The target is a DNA binding protein, or possibly one domain of it, from an unclassified Caudoviricetes virus. The site lies across helices and neighbouring loops, and mixes hydrophobic side chains with charged and polar ones. The binder is a 66-residue minibinder. All structures and binding outcomes here are computed predictions, not measurements.

Target sequence: MAQKHTPTKAGNNLNQMRIMAGHTQQSLADAAGVSQKTISAIETGRIPFPTIQTAFSLAQALDCEPDDFMEFTFKKKPKTSTKLSSLKKKLSK

Starting binder: MSKKKFKRFYRKYDRFLEEKIEEAKQGNYPLELFGKTPRTVEAALNILKEEREKAKEFAEEYLSQQ

The predicted pose of the binder on its target:
């Protein structure tokens, strides 16, 4: 059984930020220069992540970060010893 | 957005696509990618690689606006 419209972090963020900015899907589409269909697809999870161009257009229209529309789940680099990492930051130029 | 912030974002985005390409090679890709419905691993790879190239071009244009 597949979930075709499972909300994603990116879609929930887009929906919340759009509503907080006072936009309908259409008015955001106009402001960002993307299609309403694209906004709807991202918000519903049908498209799990946008293109780089779409992420930037939405971020500009909503005055936010394009990261907010991405599901970056990168494993953080293994932390070196905390003390060593702090010393490197202080000593690096 | 500043060039520094943009470079940081682009690096994450490119890495993200690389991970999606590796997942797609294993048959793990979404039903819909950028409005397209890939029916094979090869189709999914082509869609992801095409976006990776477009994102590179987008980044080059953004950084060269100075």
């Amino acid at each position: 059984m597949a979930q075709k419209h499972t909300p994603t972090k990116a879609g929930n963020n887009l929906n919340q930020m759009r509503i907080m900015a006072g936009h309908t899907q259409q008015s955001l589409a106009d402001a960002a220069g993307v299609s309403q269909k694209t906004i709807s697809a991202i918000e519903t999870g049908r498209i799990p992540f946008p293109t780089i161009q779409t992420a930037f257009s939405l971020a500009q229209a909503l005055d936010c970060e394009p990261d907010d529309f991405m599901e970056f789940t990168f494993k953080k680099k293994p932390k070196t010893s905390t003390k060593l990492s702090s010393l490197k930051k202080k000593l690096s130029k | 957005m500043s060039k520094k912030k943009f470079k940081r974002f682009y690096r994450k985005y490119d890495r993200f696509l690389e991970e999606k390409i590796e997942e797609a090679k294993q048959g793990n890709y979404p039903l819909e990618l950028f409005g397209k419905t890939p029916r094979t691993v090869e189709a999914a790879l082509n869609i992801l690689k095409e976006e990776r190239e477009k994102a590179k071009e987008f980044a080059e244009e953004y950084l060269s606006q100075q």

Each candidate is made from, and compared with, the best design so far, called the parent sequence.

## Candidate 1: E51Q

Binder E51, in helix 2, touches target T51 and hydrogen-bonds to the backbone of target I52. Compared with the parent sequence, does E51Q improve predicted binding?

No, it is on a par. Glutamine keeps the T51 contact but loses the hydrogen bond, which suggests that this bond contributes little. The parent sequence stays.

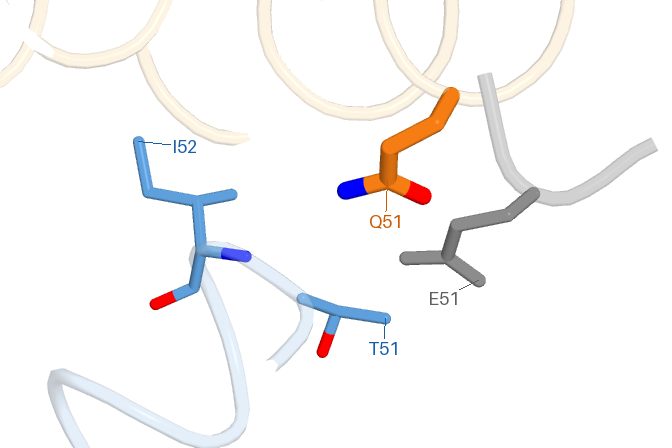
E51Q beside target T51 and I52, with the old side chain gray, the new one orange and target residues blue. The close-ups each come from a single predicted structure, whose polar contacts are dashed; a bond that most other predictions lack is treated as absent in the text.

## Candidate 2: Y13M/E32W

Binder Y13, in helix 1, touches target T51, I52 and M70 and hydrogen-bonds to the backbone of P50 and I52. Binder E32, in the loop, forms a salt bridge with target R46. True or false: Y13M/E32W weakens predicted binding?

True, so the pair is dropped. Methionine reaches target I52, M70 and F72 but has no hydroxyl for the backbone bonds, while tryptophan lies against R46 and I47 without pairing charges. Either polar loss could be responsible.

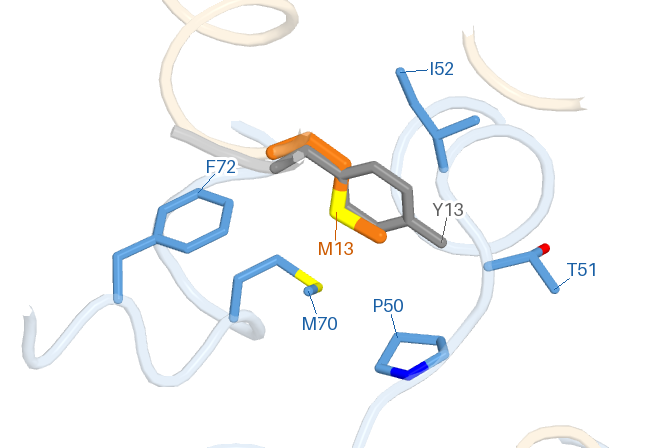
Y13M with target P50, T51, I52, M70 and F72.

## Candidate 3: I21V/Y62F

Binder I21, in helix 1, has no lasting contact with the target, while Y62, in helix 2, rests against target F56. How does I21V/Y62F rate in the model: better, worse or equivalent?

Equivalent, and it is not kept. Valine stays clear of the target, phenylalanine still meets F56, and binder E19 gains a hydrogen bond to target T73. The tyrosine hydroxyl seems unnecessary.

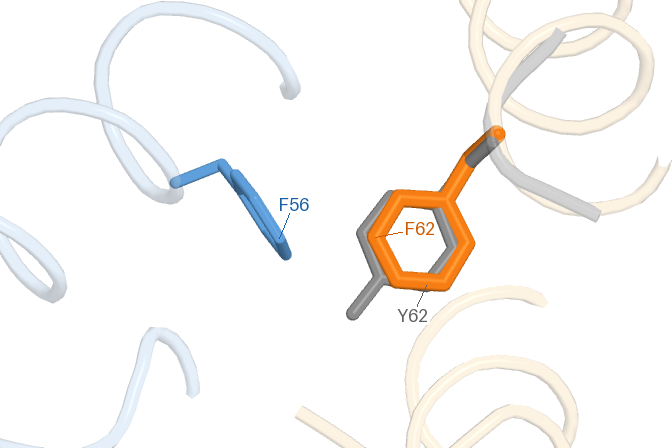
Y62F beside target F56.

## Candidate 4: L48I

Binder L48, in helix 2, only grazes target F49. Might L48I make this a weaker binder in the prediction?

Not weaker, just equivalent, so the parent sequence stands. Isoleucine makes no regular target contact, and binder Y13 loses its hydrogen bond to target P50. Neither interaction appears essential.

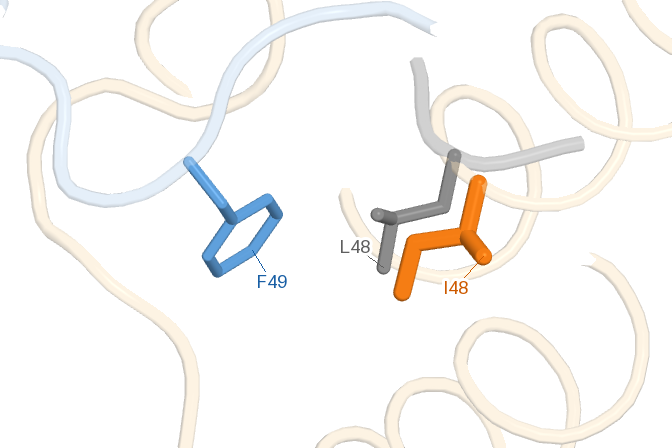
L48I near target F49.

## Candidate 5: F9L/F58L

Binder F9, in helix 1, sits among target I52, F56, P66, D67, M70 and F72. Binder F58, in helix 2, covers target I52, Q53 and F56. Is F9L/F58L expected to bind better than the parent sequence?

No, predicted binding falls sharply, and the pair is discarded. The model cannot place this binder reliably, so there are no new contacts to interpret. Shrinking two rings over the same hydrophobic patch plausibly leaves it underfilled, though their separate effects are unknown here.

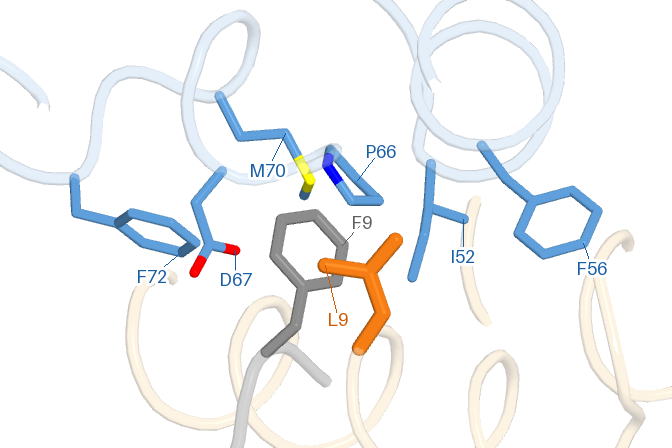
F9L with target I52, F56, P66, D67, M70 and F72.

## Candidate 6: Y10E

Binder Y10, in helix 1, just brushes target I52. True or false: Y10E lowers computed affinity?

False; it hardly shifts, and the parent sequence remains. Glutamate has no persistent contact with the target. This position is probably peripheral enough to accept a charge in place of a ring.

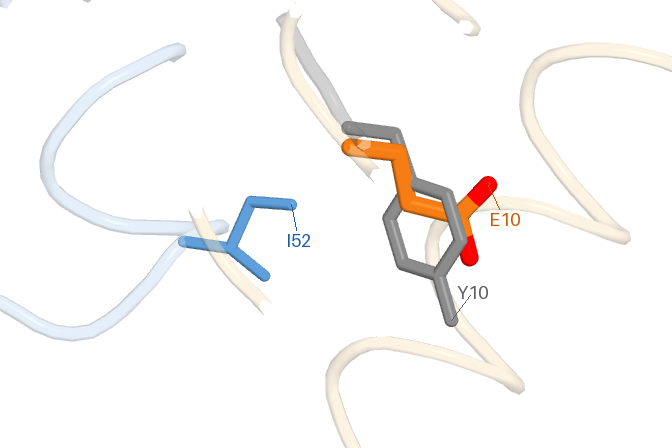
Y10E near target I52.

## Candidate 7: K36L/Y62W

Binder K36, in the loop, stays off the target, and Y62 leans on target F56. Is K36L/Y62W predicted to be better, worse or equivalent?

Better, and it becomes the parent sequence. Neither leucine nor tryptophan holds a consistent contact with the target, so the contacts do not explain the gain. Neither replacement can take the credit alone.

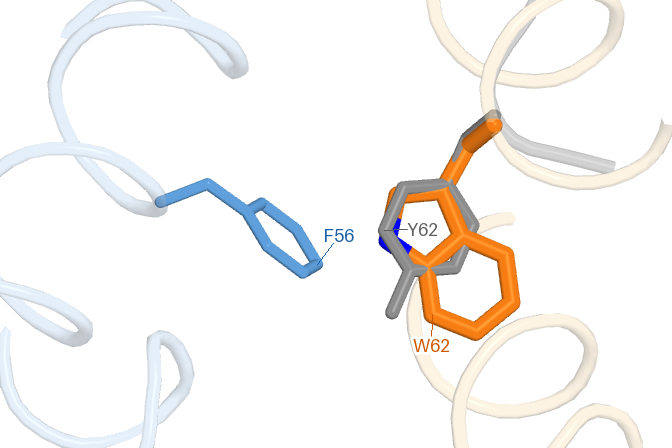
Y62W near target F56.

## Candidate 8: F16E

Binder F16, in helix 1, lies against target F49, M70 and F72. Would F16E weaken the modelled binding?

Not weaker; stronger, in fact, and F16E joins the parent sequence. Glutamate touches target F49, F72, T73 and F74 and hydrogen-bonds to both the side chain and the backbone of T73. This stretch of loop probably rewards a hydrogen-bonding partner that a phenyl ring cannot provide.

Nearby, binder Y13 gains contact with target F49, while binder F9, P30 and L33 lose touch with target F72, P48 and F49, respectively.

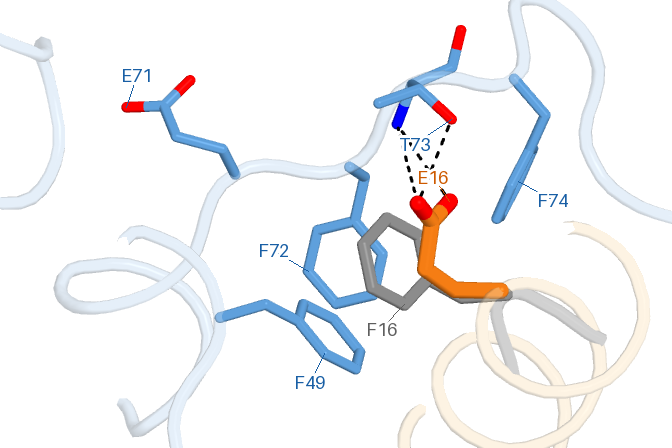
F16E with target F49, E71, F72, T73 and F74, the old binder laid onto the new pose.

## Candidate 9: F9Y/L17Y

Binder F9 now contacts target I52, F56, P66, D67 and M70, and L17, also in helix 1, touches target F49. Does F9Y/L17Y improve on the predicted binding of the parent sequence?

No, it declines steeply, and both replacements are left behind. Binder Y9 hydrogen-bonds to target E65 but leaves I52 and M70, while Y17 still touches F49. Binder E51 also loses hold of target T51 and I52. The added hydroxyl may draw the ring out of its hydrophobic seat, though L17Y could share the blame.

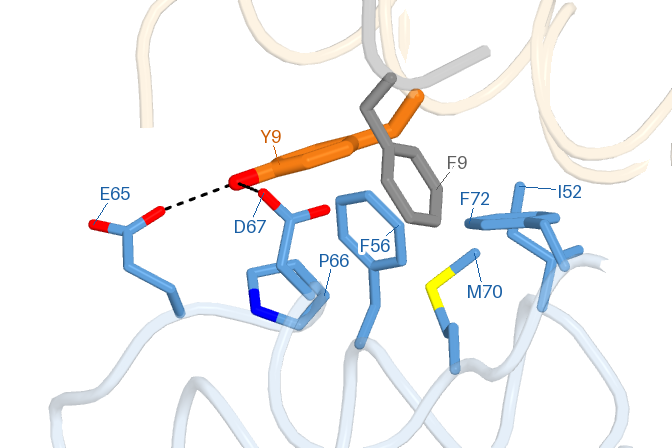
F9Y with target I52, F56, E65, P66, D67, M70 and F72.

## Candidate 10: F9L

This time only binder F9 changes, in its seat among target I52, F56, P66, D67 and M70. True or false: F9L alone reduces predicted affinity?

True, by a large margin, so F9 stays. Leucine keeps target F56, D67 and M70 but loses I52 and P66. The binder moves on the target, breaking the salt bridge from binder K12 to target D67 and the bond from binder E16 to the target T73 backbone. The broad, flat ring seems to hold helix 1 in position.

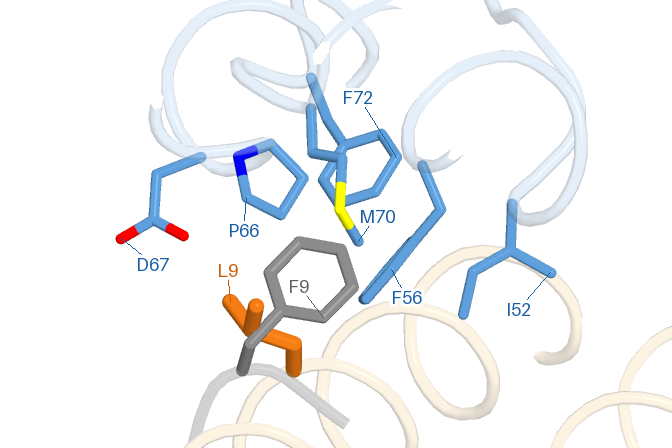
F9L among target I52, F56, P66, D67, M70 and F72.

## Candidate 11: F34R

Binder F34, in the loop, nestles against target F49, P50 and T51. Does the model make F34R a better, worse or equivalent binder?

Much worse, and it is set aside. Arginine only skims target I47 and T51, and the salt bridge from binder E32 to target R46 disappears, as does the bond from binder Y13 to target P50. A flexible, positive side chain probably suits this largely nonpolar surface poorly, especially with R46 nearby.

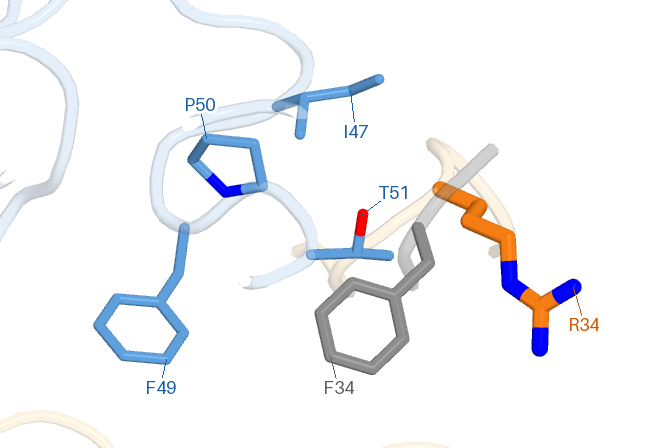
F34R with target I47, F49, P50 and T51.

## Candidate 12: E16K/K20P

Binder E16 hydrogen-bonds to target T73 and touches F49, F72 and F74. Binder K20, a turn further along helix 1, touches target F49. Could E16K/K20P leave the binder weaker in the prediction?

Yes, far weaker, so the parent sequence is unchanged. Both new residues contact only target F49, and the bonds to T73 are gone. Lysine's side chain cannot accept hydrogen bonds as glutamate's does, and proline tends to disrupt helices, so either replacement may contribute.

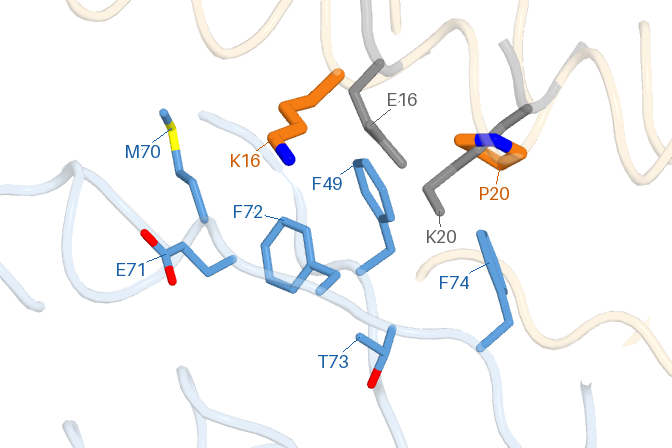
E16K/K20P with target F49, M70, E71, F72, T73 and F74.

## Candidate 13: K12R

Binder K12, in helix 1, forms a salt bridge with target D67 and lies along F72 and F74. Does K12R bind better than the parent sequence in the model?

No, about equally, and lysine is retained. Arginine preserves the salt bridge and the F72 contact, although the F74 contact and the bond from binder Y13 to target P50 lapse. Either positive side chain appears to serve.

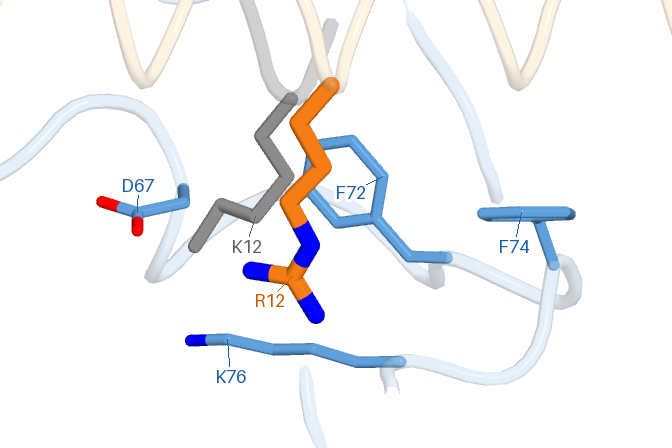
K12R with target D67, F72, F74 and K76.

## Candidate 14: K7A/F9L

Binder K7, in helix 1, has no regular partner on the target, whereas F9 meets target I52, F56, P66, D67 and M70. True or false: K7A/F9L is predicted to bind more weakly?

True, and greatly so; it goes no further. Alanine stays off the target, leucine touches only D67, and the binder settles differently, losing the salt bridge from its K12 to target D67. F9L alone already causes a large predicted drop, and K7A does not rescue it.

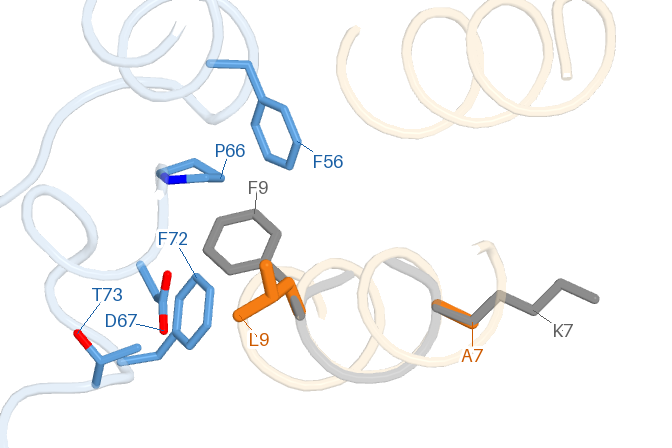
K7A/F9L with target F56, P66, D67, F72 and T73, the old binder laid onto the new pose.

## Candidate 15: E19F

Binder E19, in helix 1, makes no sustained contact with the target. Is the computed binding of E19F better, worse or equivalent?

Equivalent, so it is not adopted. Phenylalanine reaches target T73 and F74, but binder K12 and E16 lose F74, and binder Y13 loses its bond to target P50. The new ring may simply trade one set of contacts for another.

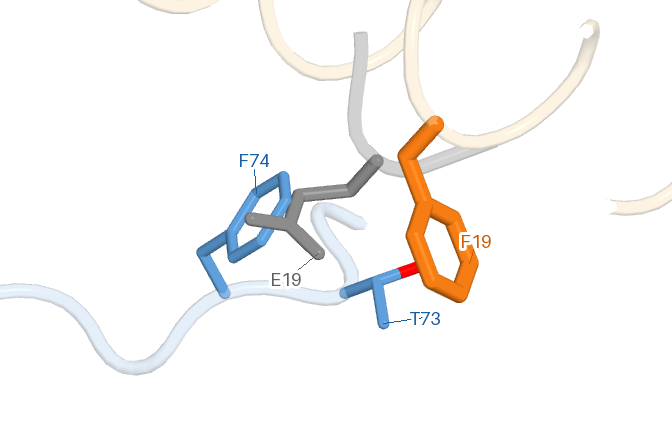
E19F beside target T73 and F74.

## Candidate 16: F9M/W62F

Binder F9 spans target I52, F56, P66, D67 and M70, while W62 at most brushes target F56. Might F9M/W62F weaken predicted binding?

Yes, severely, and the parent sequence holds. Methionine keeps the old contacts except I52, and binder F62 also just grazes target F56. Since leucine alone at position 9 likewise loses I52, the missing ring is the likelier cause, but W62F is not cleared.

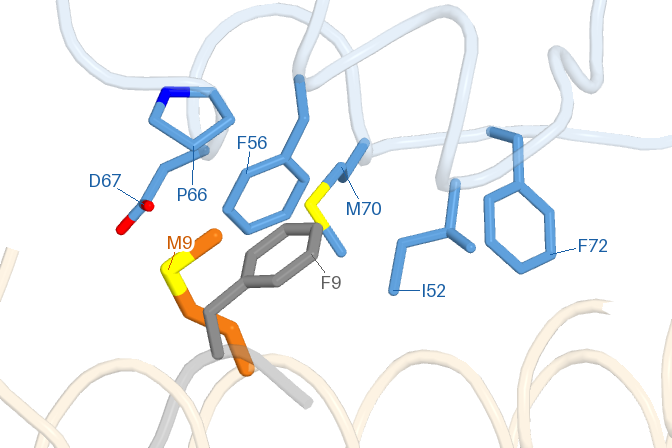
F9M with target I52, F56, P66, D67, M70 and F72.

## Candidate 17: E16F/L17E

Binder E16 bonds to target T73 amid F49, F72 and F74, and binder L17 rests against target F49. Is E16F/L17E expected to improve on the parent sequence?

No, predicted binding drops heavily, and the pair is rejected. Phenylalanine touches the same target residues as E16 without the hydrogen bonds, the glutamate at 17 leaves F49, and the binder changes position. The reversal at 16 probably undoes the earlier gain, and replacing a hydrophobic contact with a charge at 17 may add to the cost.

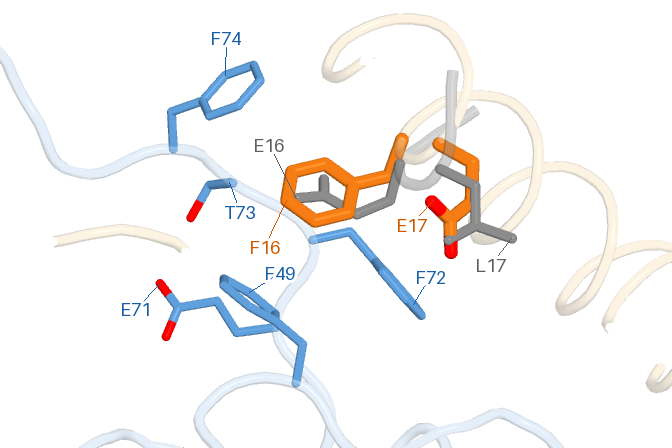
E16F/L17E with target F49, E71, F72, T73 and F74.

## Candidate 18: R11S/E18S

Binder R11 and E18, both in helix 1, have no enduring contact with the target. True or false: R11S/E18S weakens modelled binding?

False; it scarcely moves, and the parent sequence is kept. Neither serine engages the target, though binder E19 now meets target F74. These charges seem to matter little to the interface.

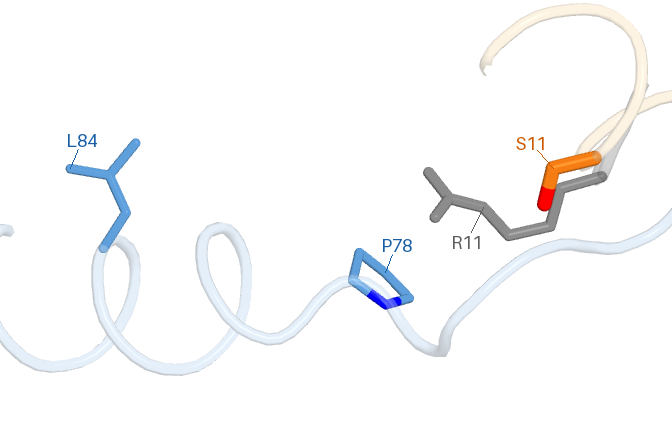
R11S with target P78 and L84.

## Candidate 19: Y13L/E16K

Binder Y13 touches target F49, T51, I52 and M70 and hydrogen-bonds to the backbone of P50 and I52. Binder E16 bonds to target T73 and touches F49, F72 and F74. Is Y13L/E16K predicted to be better, worse or equivalent?

Far worse, and it is not carried forward. Leucine contacts target F49, I52, M70 and F72 but forms no hydrogen bonds. Lysine touches target F49 and F74 and keeps a bond to the T73 backbone, but not to its side chain. Nonpolar contact apparently fails to make up for the lost bonds, though the two effects cannot be separated.

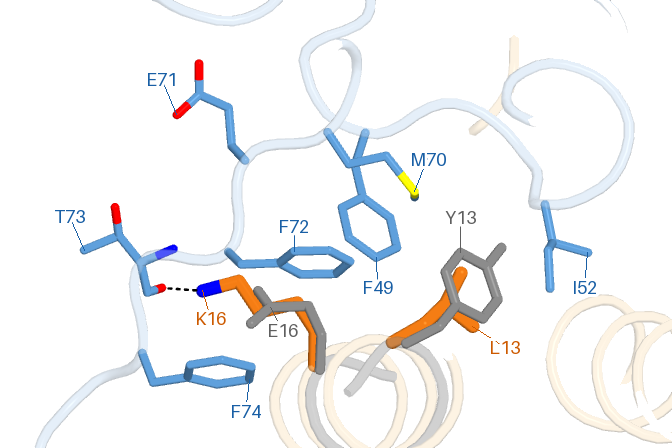
Y13L/E16K with target F49, I52, M70, E71, F72, T73 and F74.

## What the target asks of a binder

The best design is candidate 8, carrying F16E/K36L/Y62W, and it is predicted to bind far better than the starting binder, with a confidently modelled interface.

Final binder: MSKKKFKRFYRKYDRELEEKIEEAKQGNYPLELFGLTPRTVEAALNILKEEREKAKEFAEEWLSQQ

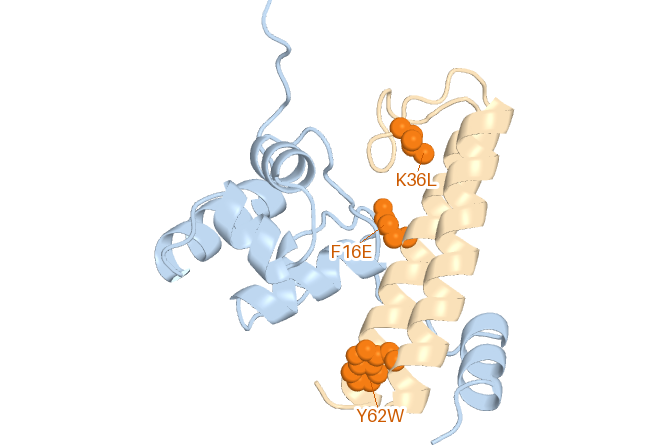
The whole final complex, with the target pale blue, the binder pale orange and side chains that differ from the start as orange spheres.

The predictions favor phenylalanine at binder position 9, against target I52, F56, P66 and M70, and at 34, against target F49, P50 and T51. Each is costly to replace even on its own. Binder F6, A55 and F58 add nonpolar cover around target I52 and F56, though none is tested singly.

Around these rings, the predictions favor well-placed polar groups: glutamate at binder position 16 for target T73, and lysine or arginine at 12 for target D67. Binder Y13 at the target backbone, E32 at target R46 and L17 at target F49 also look worth keeping, on the weaker evidence of paired replacements. Binder L36 and W62 help as a pair, for reasons that remain unclear.

The models tolerate the replacements tried at binder positions 10, 11, 18, 19, 21, 48 and 51. They argue against leucine at 9 and arginine at 34 and, less directly, against methionine or tyrosine at 9, proline at 20, and giving up the hydrogen-bonding side chains at 13 and 16.